Our target was subunit F of an A-type ATP synthase from an unclassified Candidatus Micrarchaeota organism, with this sequence: MSKIAVIGDGETTLGFGLAGVRLCVSCDETNANEKVRELLANDEVGLVIMSQDALKWLSHKVRKQVDASVKPVVITIPGRTARESAGSAQLGRMIKRAIGVDLTKG

The binder was a 122-residue nanobody, which started out as: QVQLVESGGGVVQAGGSLRLSCAASGSIPGMAILAWYRQAPGNVRRLVAAILNDDGGTNYEDSVRGRFTISRDNAENTVSLQMNSLKPEDTAIYYCNVLNIDLERGEVERSWGQGTQVTVSS

In silico complex, binder last:
Amino acid sequence: MSKIAVIGDGETTLGFGLAGVRLCVSCDETNANEKVRELLANDEVGLVIMSQDALKWLSHKVRKQVDASVKPVVITIPGRTARESAGSAQLGRMIKRAIGVDLTKG
Amino acid sequence: QVQLVESGGGVVQAGGSLRLSCAASGSIPGMAILAWYRQAPGNVRRLVAAILNDDGGTNYEDSVRGRFTISRDNAENTVSLQMNSLKPEDTAIYYCNVLNIDLERGEVERSWGQGTQVTVSS
């Protein structure tokens, strides 16, 4: 049993928090690398939902760690879509779409 | 927690085909991702293919796209990986994986099979 975590800008994390995600990590360009590394190392986390903005802030090295991660599974979403998704059903559709996008980036 | 048992691995010549199967015990509820991962000697385990439980949407790693097909049989409670045009670099232990996603509780549960060896000889 593992937790779902969200990492992204403040609006993204607010939206997911309202939808019921308890582990939300706000980051910016100055601290994204460290915050992501901490999530990847957290044994209690099984799925990380990452905004595309947070992904853009990552160094090449950290981005490779994200791409290789099996636990947690990391998926990316557009930040605007996260802000527009208020209900758990809408969140579910967004996660399915993001999983499809991430798997195609091989 | 779902228990997973893989089958169908073996030794095959390059250009050949294999079909892996993964039997799941119990029902796989709600939102879930069913997937095959592989781990080549000396490398990390990597995603090969995934299928969404509810709508059957599929995705593939680029190196296998067009050669591998993941499918689900709900009546048999199995997920399969058809592997065509096999290459030596496909040699790996292949693992079945189920990720159950509970959005209301903010939790996931991951289950792994024991793995099945696929060896592609030149």

The site had two main parts. One was made of the target's strands and loops: M1 to I4, G20 to R22, G46, L47, V70, K71, V73 and I75. The other was a helical stretch near its C terminus, from L91 to T104. I number both chains sequentially, so the nanobody positions follow no antibody scheme. Every structure and every effect here was predicted by computer, and none was measured.

A script chose the substitutions and made each variant from the best design so far, which I will call the parent. The first parent was the starting nanobody, which could not be placed on the target with confidence.

We begin in CDR3, where L103R made predicted binding weaker. A hydrophobic side chain became a long, positively charged one, but neither version had a reliable pose, so I cannot point to a contact that was lost.

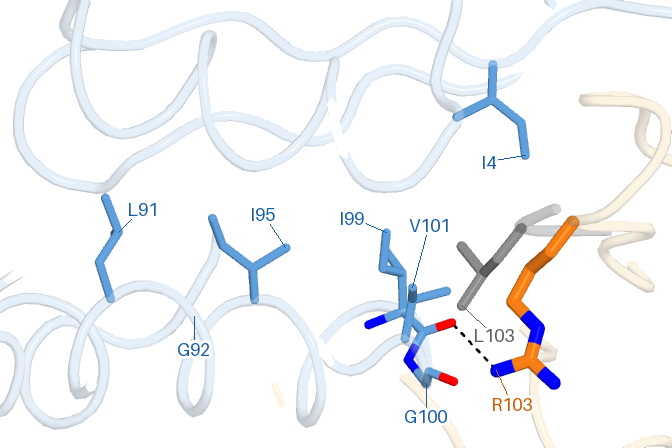
Binder substitution L103R, with the old side chain in gray, the new one in orange, and target residues including I4, L91, I95 and I99 in blue. Each close-up shows one of several predicted models, with close polar atoms joined by dashes; the text counts only contacts that most of the models share.

G106R, in the same loop, also gave a poorer predicted binder. Replacing glycine with arginine added bulk and charge and restricted the backbone. With the placement still uncertain, there was no telling which of these mattered.

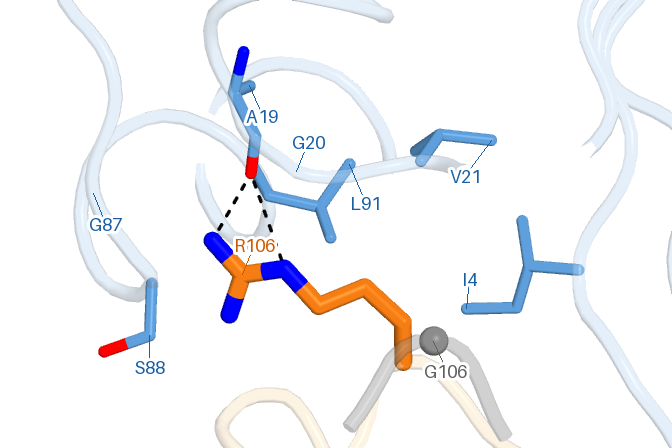
Binder substitution G106R, shown with target I4, G20, V21 and L91.

With V108T, predicted affinity decreased. Threonine kept the branched shape of this CDR3 valine while trading a methyl group for a hydroxyl. The added polarity may have been unwelcome, though no dependable structure backed that reading.

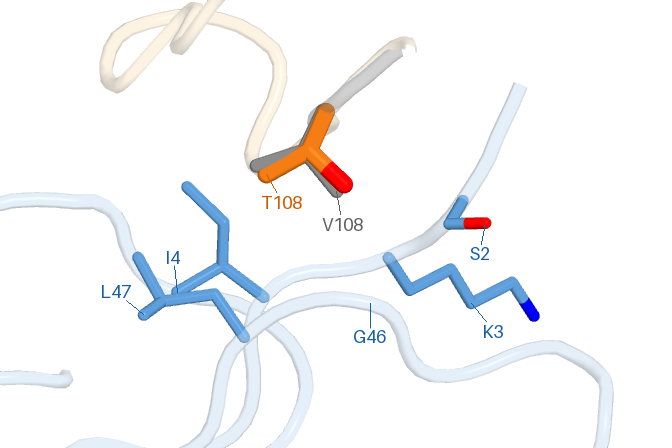
Binder substitution V108T, shown with target S2, K3, I4, G46 and L47.

D55W/V108N/R110Y changed CDR2 and CDR3 together, and the modelled interaction got weaker. Two charged residues became aromatic, and a valine became an amide. The complex remained ill defined, and the three effects could not be separated.

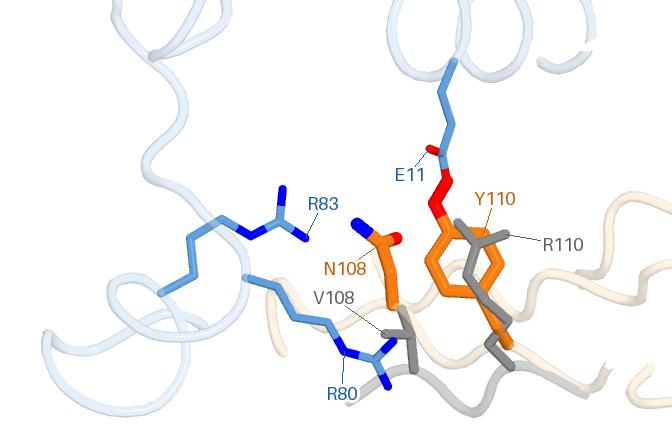
V108N and R110Y, with the old binder laid onto the new pose and target E11, R80 and R83 drawn.

Next came G30S/M31R/D55N, which was expected to reduce affinity. It made CDR1 more polar and removed a negative charge from CDR2. Once again there were no trustworthy contacts to explain the result.

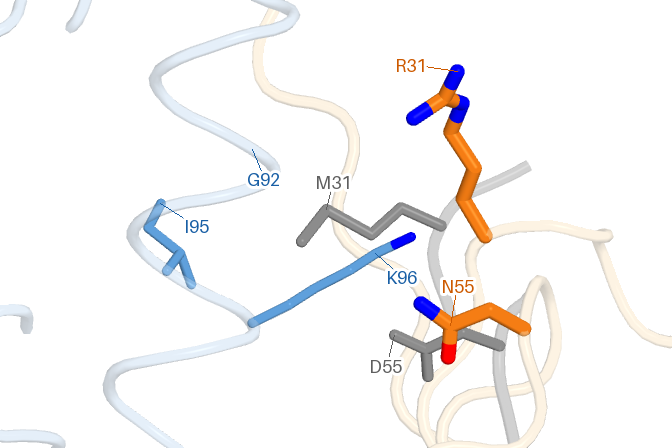
Binder substitutions M31R and D55N, shown with target G92, I95 and K96.

Back in CDR3, L99V/D102E/L103R was a poorer predicted binder. Arginine at binder position 103 had already been unfavorable alone, so it may have contributed, but the uncertain pose allowed nothing firmer.

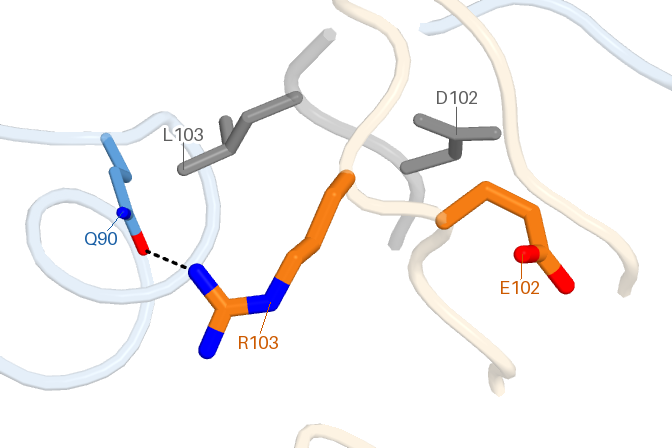
Binder substitutions L103R and D102E, with the old binder superimposed on the new pose and target Q90 drawn.

For D55K/N59Y/E107A, predicted binding was weaker too. This variant removed two acidic side chains and introduced a lysine and an aromatic ring, without settling into a credible position on the target. The starting sequence therefore remained the parent.

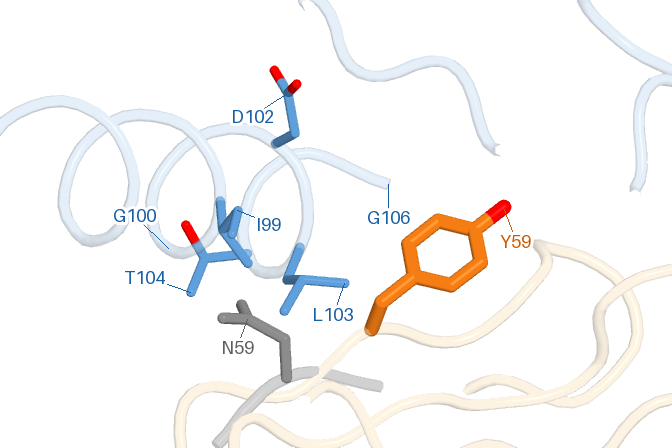
Binder substitution N59Y, shown with target I99, D102, L103 and T104.

Then came R110Q in CDR3, and the modelled interaction got much stronger. The nanobody now had a confident pose, in which its Q110 made a hydrogen bond to the backbone of target V70. Because this was a single substitution, the credit belonged to it. My inference is that a neutral amide suited that backbone, and that losing a positive charge near target K71 may also have helped. R110Q was carried forward in the new parent.

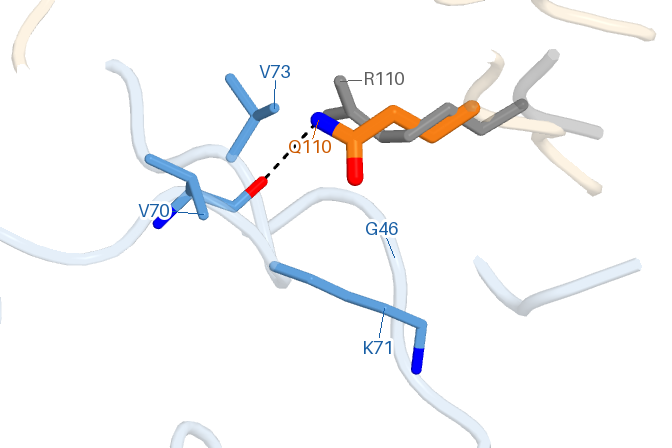
Binder substitution R110Q, shown with target G46, V70, K71 and V73.

On that background, I33Y/L99G/L103M made predicted affinity decrease sharply. Consider what those residues had been doing in the parent. Binder I33, in CDR1, rested against target I99. In CDR3, binder L99 met target V73, and binder L103 lay against target L91 and G92. After the change, the pose was no longer reliable. A bulky tyrosine, a deleted side chain and a more flexible methionine plausibly disturbed the hydrophobic fit on both parts of the site, although none could be blamed individually. The parent was kept.

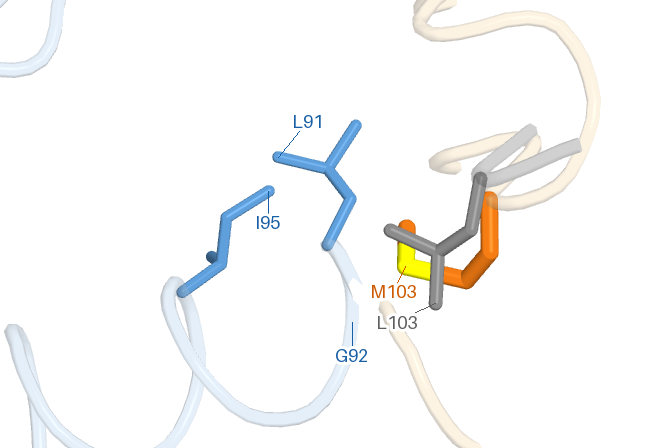
Binder substitution L103M, shown with target L91, G92 and I95.

M31L/L103V/G106Q gave a better predicted binder. The most visible change was at binder position 106, in CDR3, where glycine had offered only a main-chain hydrogen bond to the backbone of target I4. Glutamine kept that bond, added hydrogen bonds to the backbone of target G20 and R22, and nestled against target V21, R22 and L91. An amide can both donate and accept hydrogen bonds, which makes it a natural partner for a loop's exposed backbone.

Meanwhile, binder V103 preserved leucine's contacts with target L91 and G92. In CDR1, L31 reached only target K96, whereas methionine had also reached G92 and I95. Elsewhere, binder R105 gained a backbone hydrogen bond with target R22, and binder R65 met the target's terminal G106 and bonded to its backbone. The glutamine was a tempting explanation, but it was never tested alone. All three substitutions passed into the new parent.

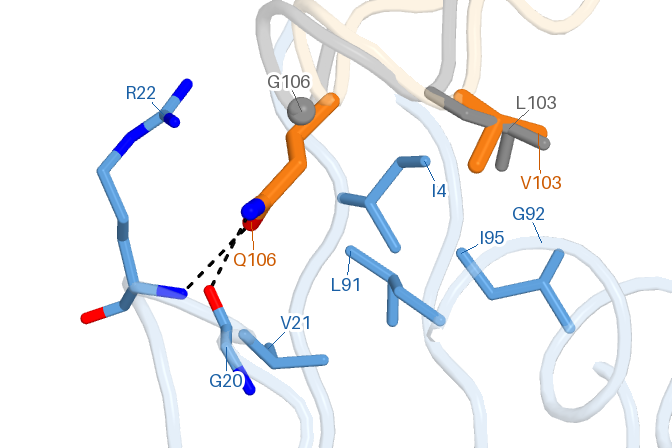
Binder substitutions G106Q and L103V, shown with target I4, G20, V21, R22, L91 and G92.

With L52F/V103S/V108E, predicted binding became far weaker. Binder L52, in CDR2, had sat against target I99 and L103, but the larger phenylalanine met target K96 instead. Serine at binder position 103 only grazed target L91 and G92. Binder E108 retained valine's main-chain hydrogen bond to target S2 and its contacts with S2, I4, G46 and L47, which put a carboxylate in largely nonpolar surroundings. Keeping the same neighbors need not mean keeping the same energy, since a charge is costly to remove from water.

The whole pose also shifted. New contacts appeared, including a salt bridge from binder D55 to target K96, while binder L31 left target K96 and framework Y37 left target V70. Poorer hydrophobic matching seemed a reasonable explanation for the set as a whole, and it was discarded.

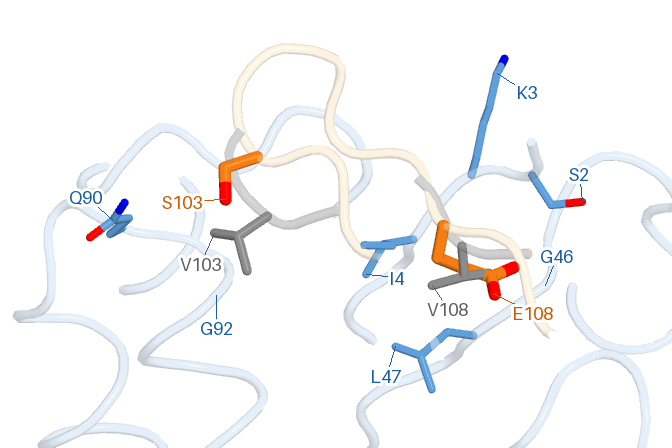
Binder substitutions V108E and V103S, shown with target S2, I4, G46, L47, Q90 and G92.

L31M/D55I/G57A was expected to enhance affinity, and it became the parent. Position 31 returned to methionine, which, like the leucine, leaned on target K96. In CDR2, D55 had lacked a steady partner, and isoleucine merely brushed target K96 and G100. Binder G57 had skimmed target L103, and alanine extended that faint contact to target G100 and T104. At the same time, binder L52 lost target L103, and binder R65 lost its hold on target G106. These contacts did not really explain the gain. A less charged, more hydrophobic CDR2 may have suited the helical surface, but that remained a guess.

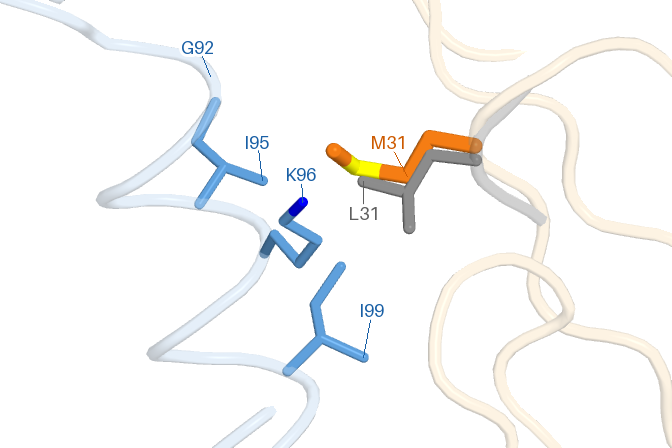
Binder substitution L31M, shown with target G92, I95, K96 and I99.

After N59D/L99V/E109P, the modelled interaction was much weaker. In CDR2, D59 still touched target L103, as asparagine had, but now carried a negative charge in the neighborhood of target D102. In CDR3, the shorter V99 scarcely reached target V73, and P109 gave up glutamate's contact with target M1. Binder Q106 also lost touch with target V21. Proline could have strained the backbone right beside binder V108, which paired with the target strand. Charge, shortening and stiffening were all possible causes, and none of these substitutions was kept.

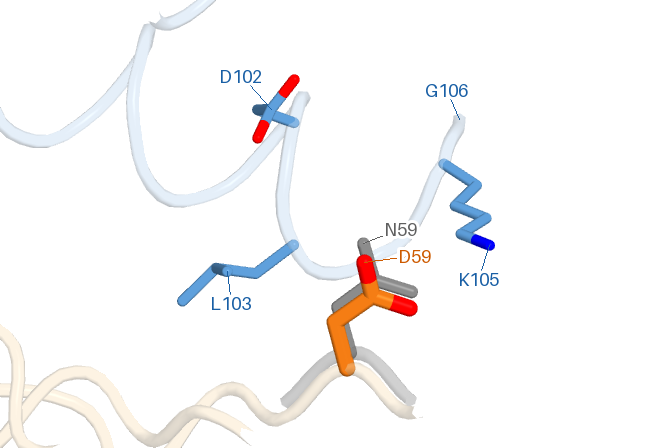
Binder substitution N59D, shown with target D102, L103, K105 and G106.

D54E/N59L/R105Q decreased predicted affinity. In CDR2, E54 preserved the salt bridge to target K96 but lost the close packing that aspartate had made with it. Binder L59 kept the contact with target L103 and added target G106, while binder A57 settled against target L103. In CDR3, Q105 maintained the backbone hydrogen bond with target R22. With so little lost, the contacts offered no clear cause, though the longer acid may have fitted the lysine less neatly. The parent stayed as it was.

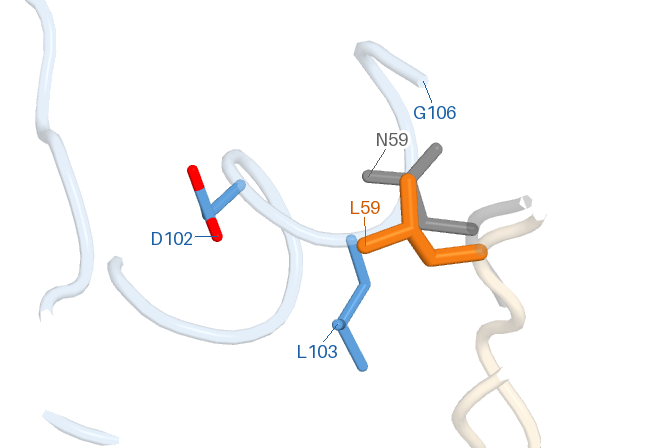
Binder substitution N59L, shown with target D102, L103 and G106.

The single CDR1 substitution M31W produced a poorer predicted binder. Methionine had touched target K96, whereas tryptophan spread across target I95, K96 and I99, and binder A57 again closed on target L103. So broader contact did not bring an improvement. Perhaps the rigid ring was harder to accommodate on this helix than the aliphatic chains of methionine or leucine, but the contacts alone did not show why. Methionine was retained.

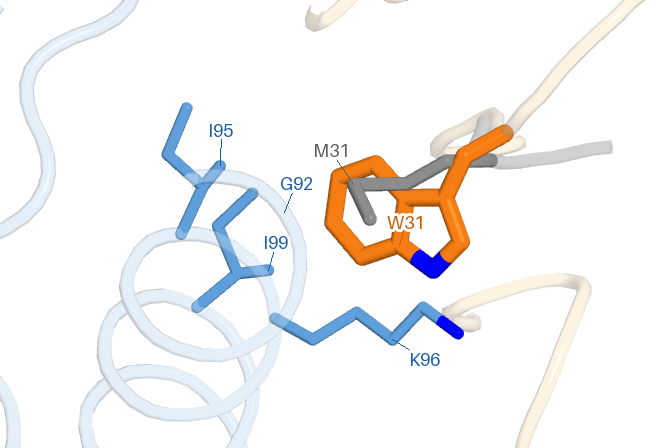
Binder substitution M31W, shown with target G92, I95, K96 and I99.

Q110L made predicted binding weaker. Leucine lay against target K71, and binder A57 gained contact with target L103, but the hydrogen bond from position 110 to the backbone of target V70 disappeared. Leucine is close to glutamine in size and has no polar group on its side chain. Taken together with the arginine result, this suggested that glutamine offered more than the absence of charge, and that its hydrogen bond counted. Q110 stayed.

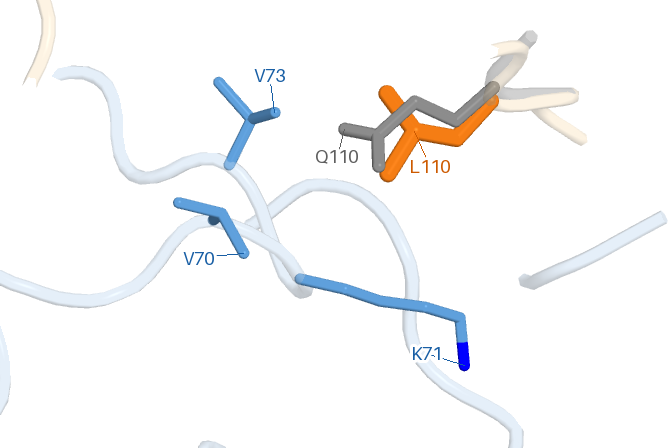
Binder substitution Q110L, shown with target V70, K71 and V73.

N59I, in CDR2, was expected to reduce affinity. Asparagine had rested on target L103, while isoleucine met target D102 instead, and binder I55 made firmer contact with target K96. A hydrophobic side chain against an aspartate was plausibly a poor exchange. Variants carrying tyrosine, aspartate or leucine at position 59 had also fallen short, although always in company with other substitutions. The parent kept its asparagine.

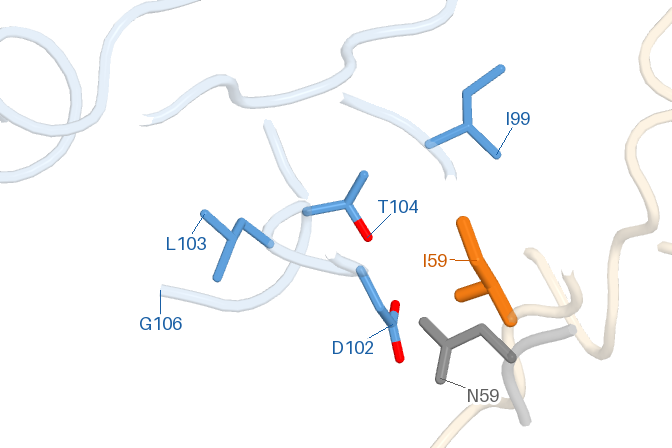
Binder substitution N59I, shown with target I99, D102, L103 and T104.

The best design overall was therefore the one that emerged from L31M/D55I/G57A. Since position 31 had reverted, it differed from the start by D55I/G57A/L103V/G106Q/R110Q. Its modelled interface was confident, and its predicted binding was far stronger than that of the starting nanobody.

Its sequence was: QVQLVESGGGVVQAGGSLRLSCAASGSIPGMAILAWYRQAPGNVRRLVAAILNDIGATNYEDSVRGRFTISRDNAENTVSLQMNSLKPEDTAIYYCNVLNIDVERQEVEQSWGQGTQVTVSS

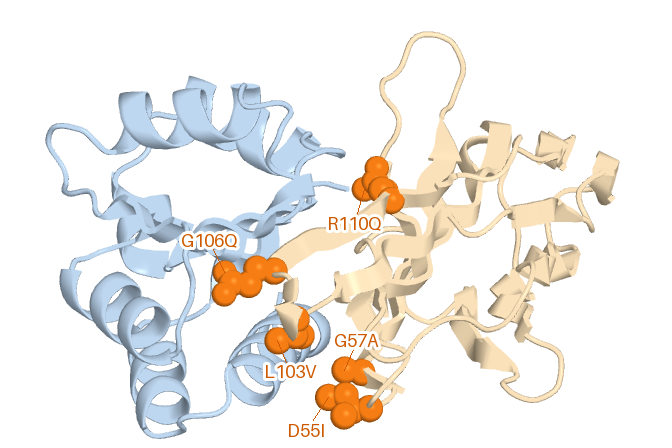
The whole final complex, with the target in pale blue, the binder in pale orange, and the side chains that differ from the start as orange spheres.

So what did this target want from a binder? The predictions favored a CDR3 that hydrogen-bonded to the target's backbone. The main chain of binder Q106 and V108 paired with target I4 and S2, and binder R105 made a backbone bond with target R22. Neutral amides served the neighboring loops, with Q106 reaching target G20 and R22, and Q110 reaching target V70. The case for Q110 was the cleanest, because it beat both arginine and leucine in single comparisons.

Around those bonds, the predictions favored medium-sized hydrophobic side chains. Binder V108 sat against target I4 and L47, and L99 against target V73. On the helical side, V103 met target L91, G92 and I95, while I33 and L52 shared target I99. Binder M31 and the acidic D54 held target K96, and N59 lay on target L103. Framework Y37 and W112 met target V70, and binder E107 and E109 touched target M1.

The predictions argued directly against tryptophan at binder position 31, isoleucine at 59, and arginine or leucine at 110. Arginine at 103 or 106 and threonine at 108 were also unfavorable, though tested only without a reliable pose. More tentatively, because these came in combinations, they discouraged aromatic rings at 33 and 52, a shorter side chain at 99, serine at 103, a charge at 108 and proline at 109. Overall, they favored amides facing the target's loop backbone and well-fitted aliphatic groups facing its hydrophobic patches, and extra contact alone was not enough.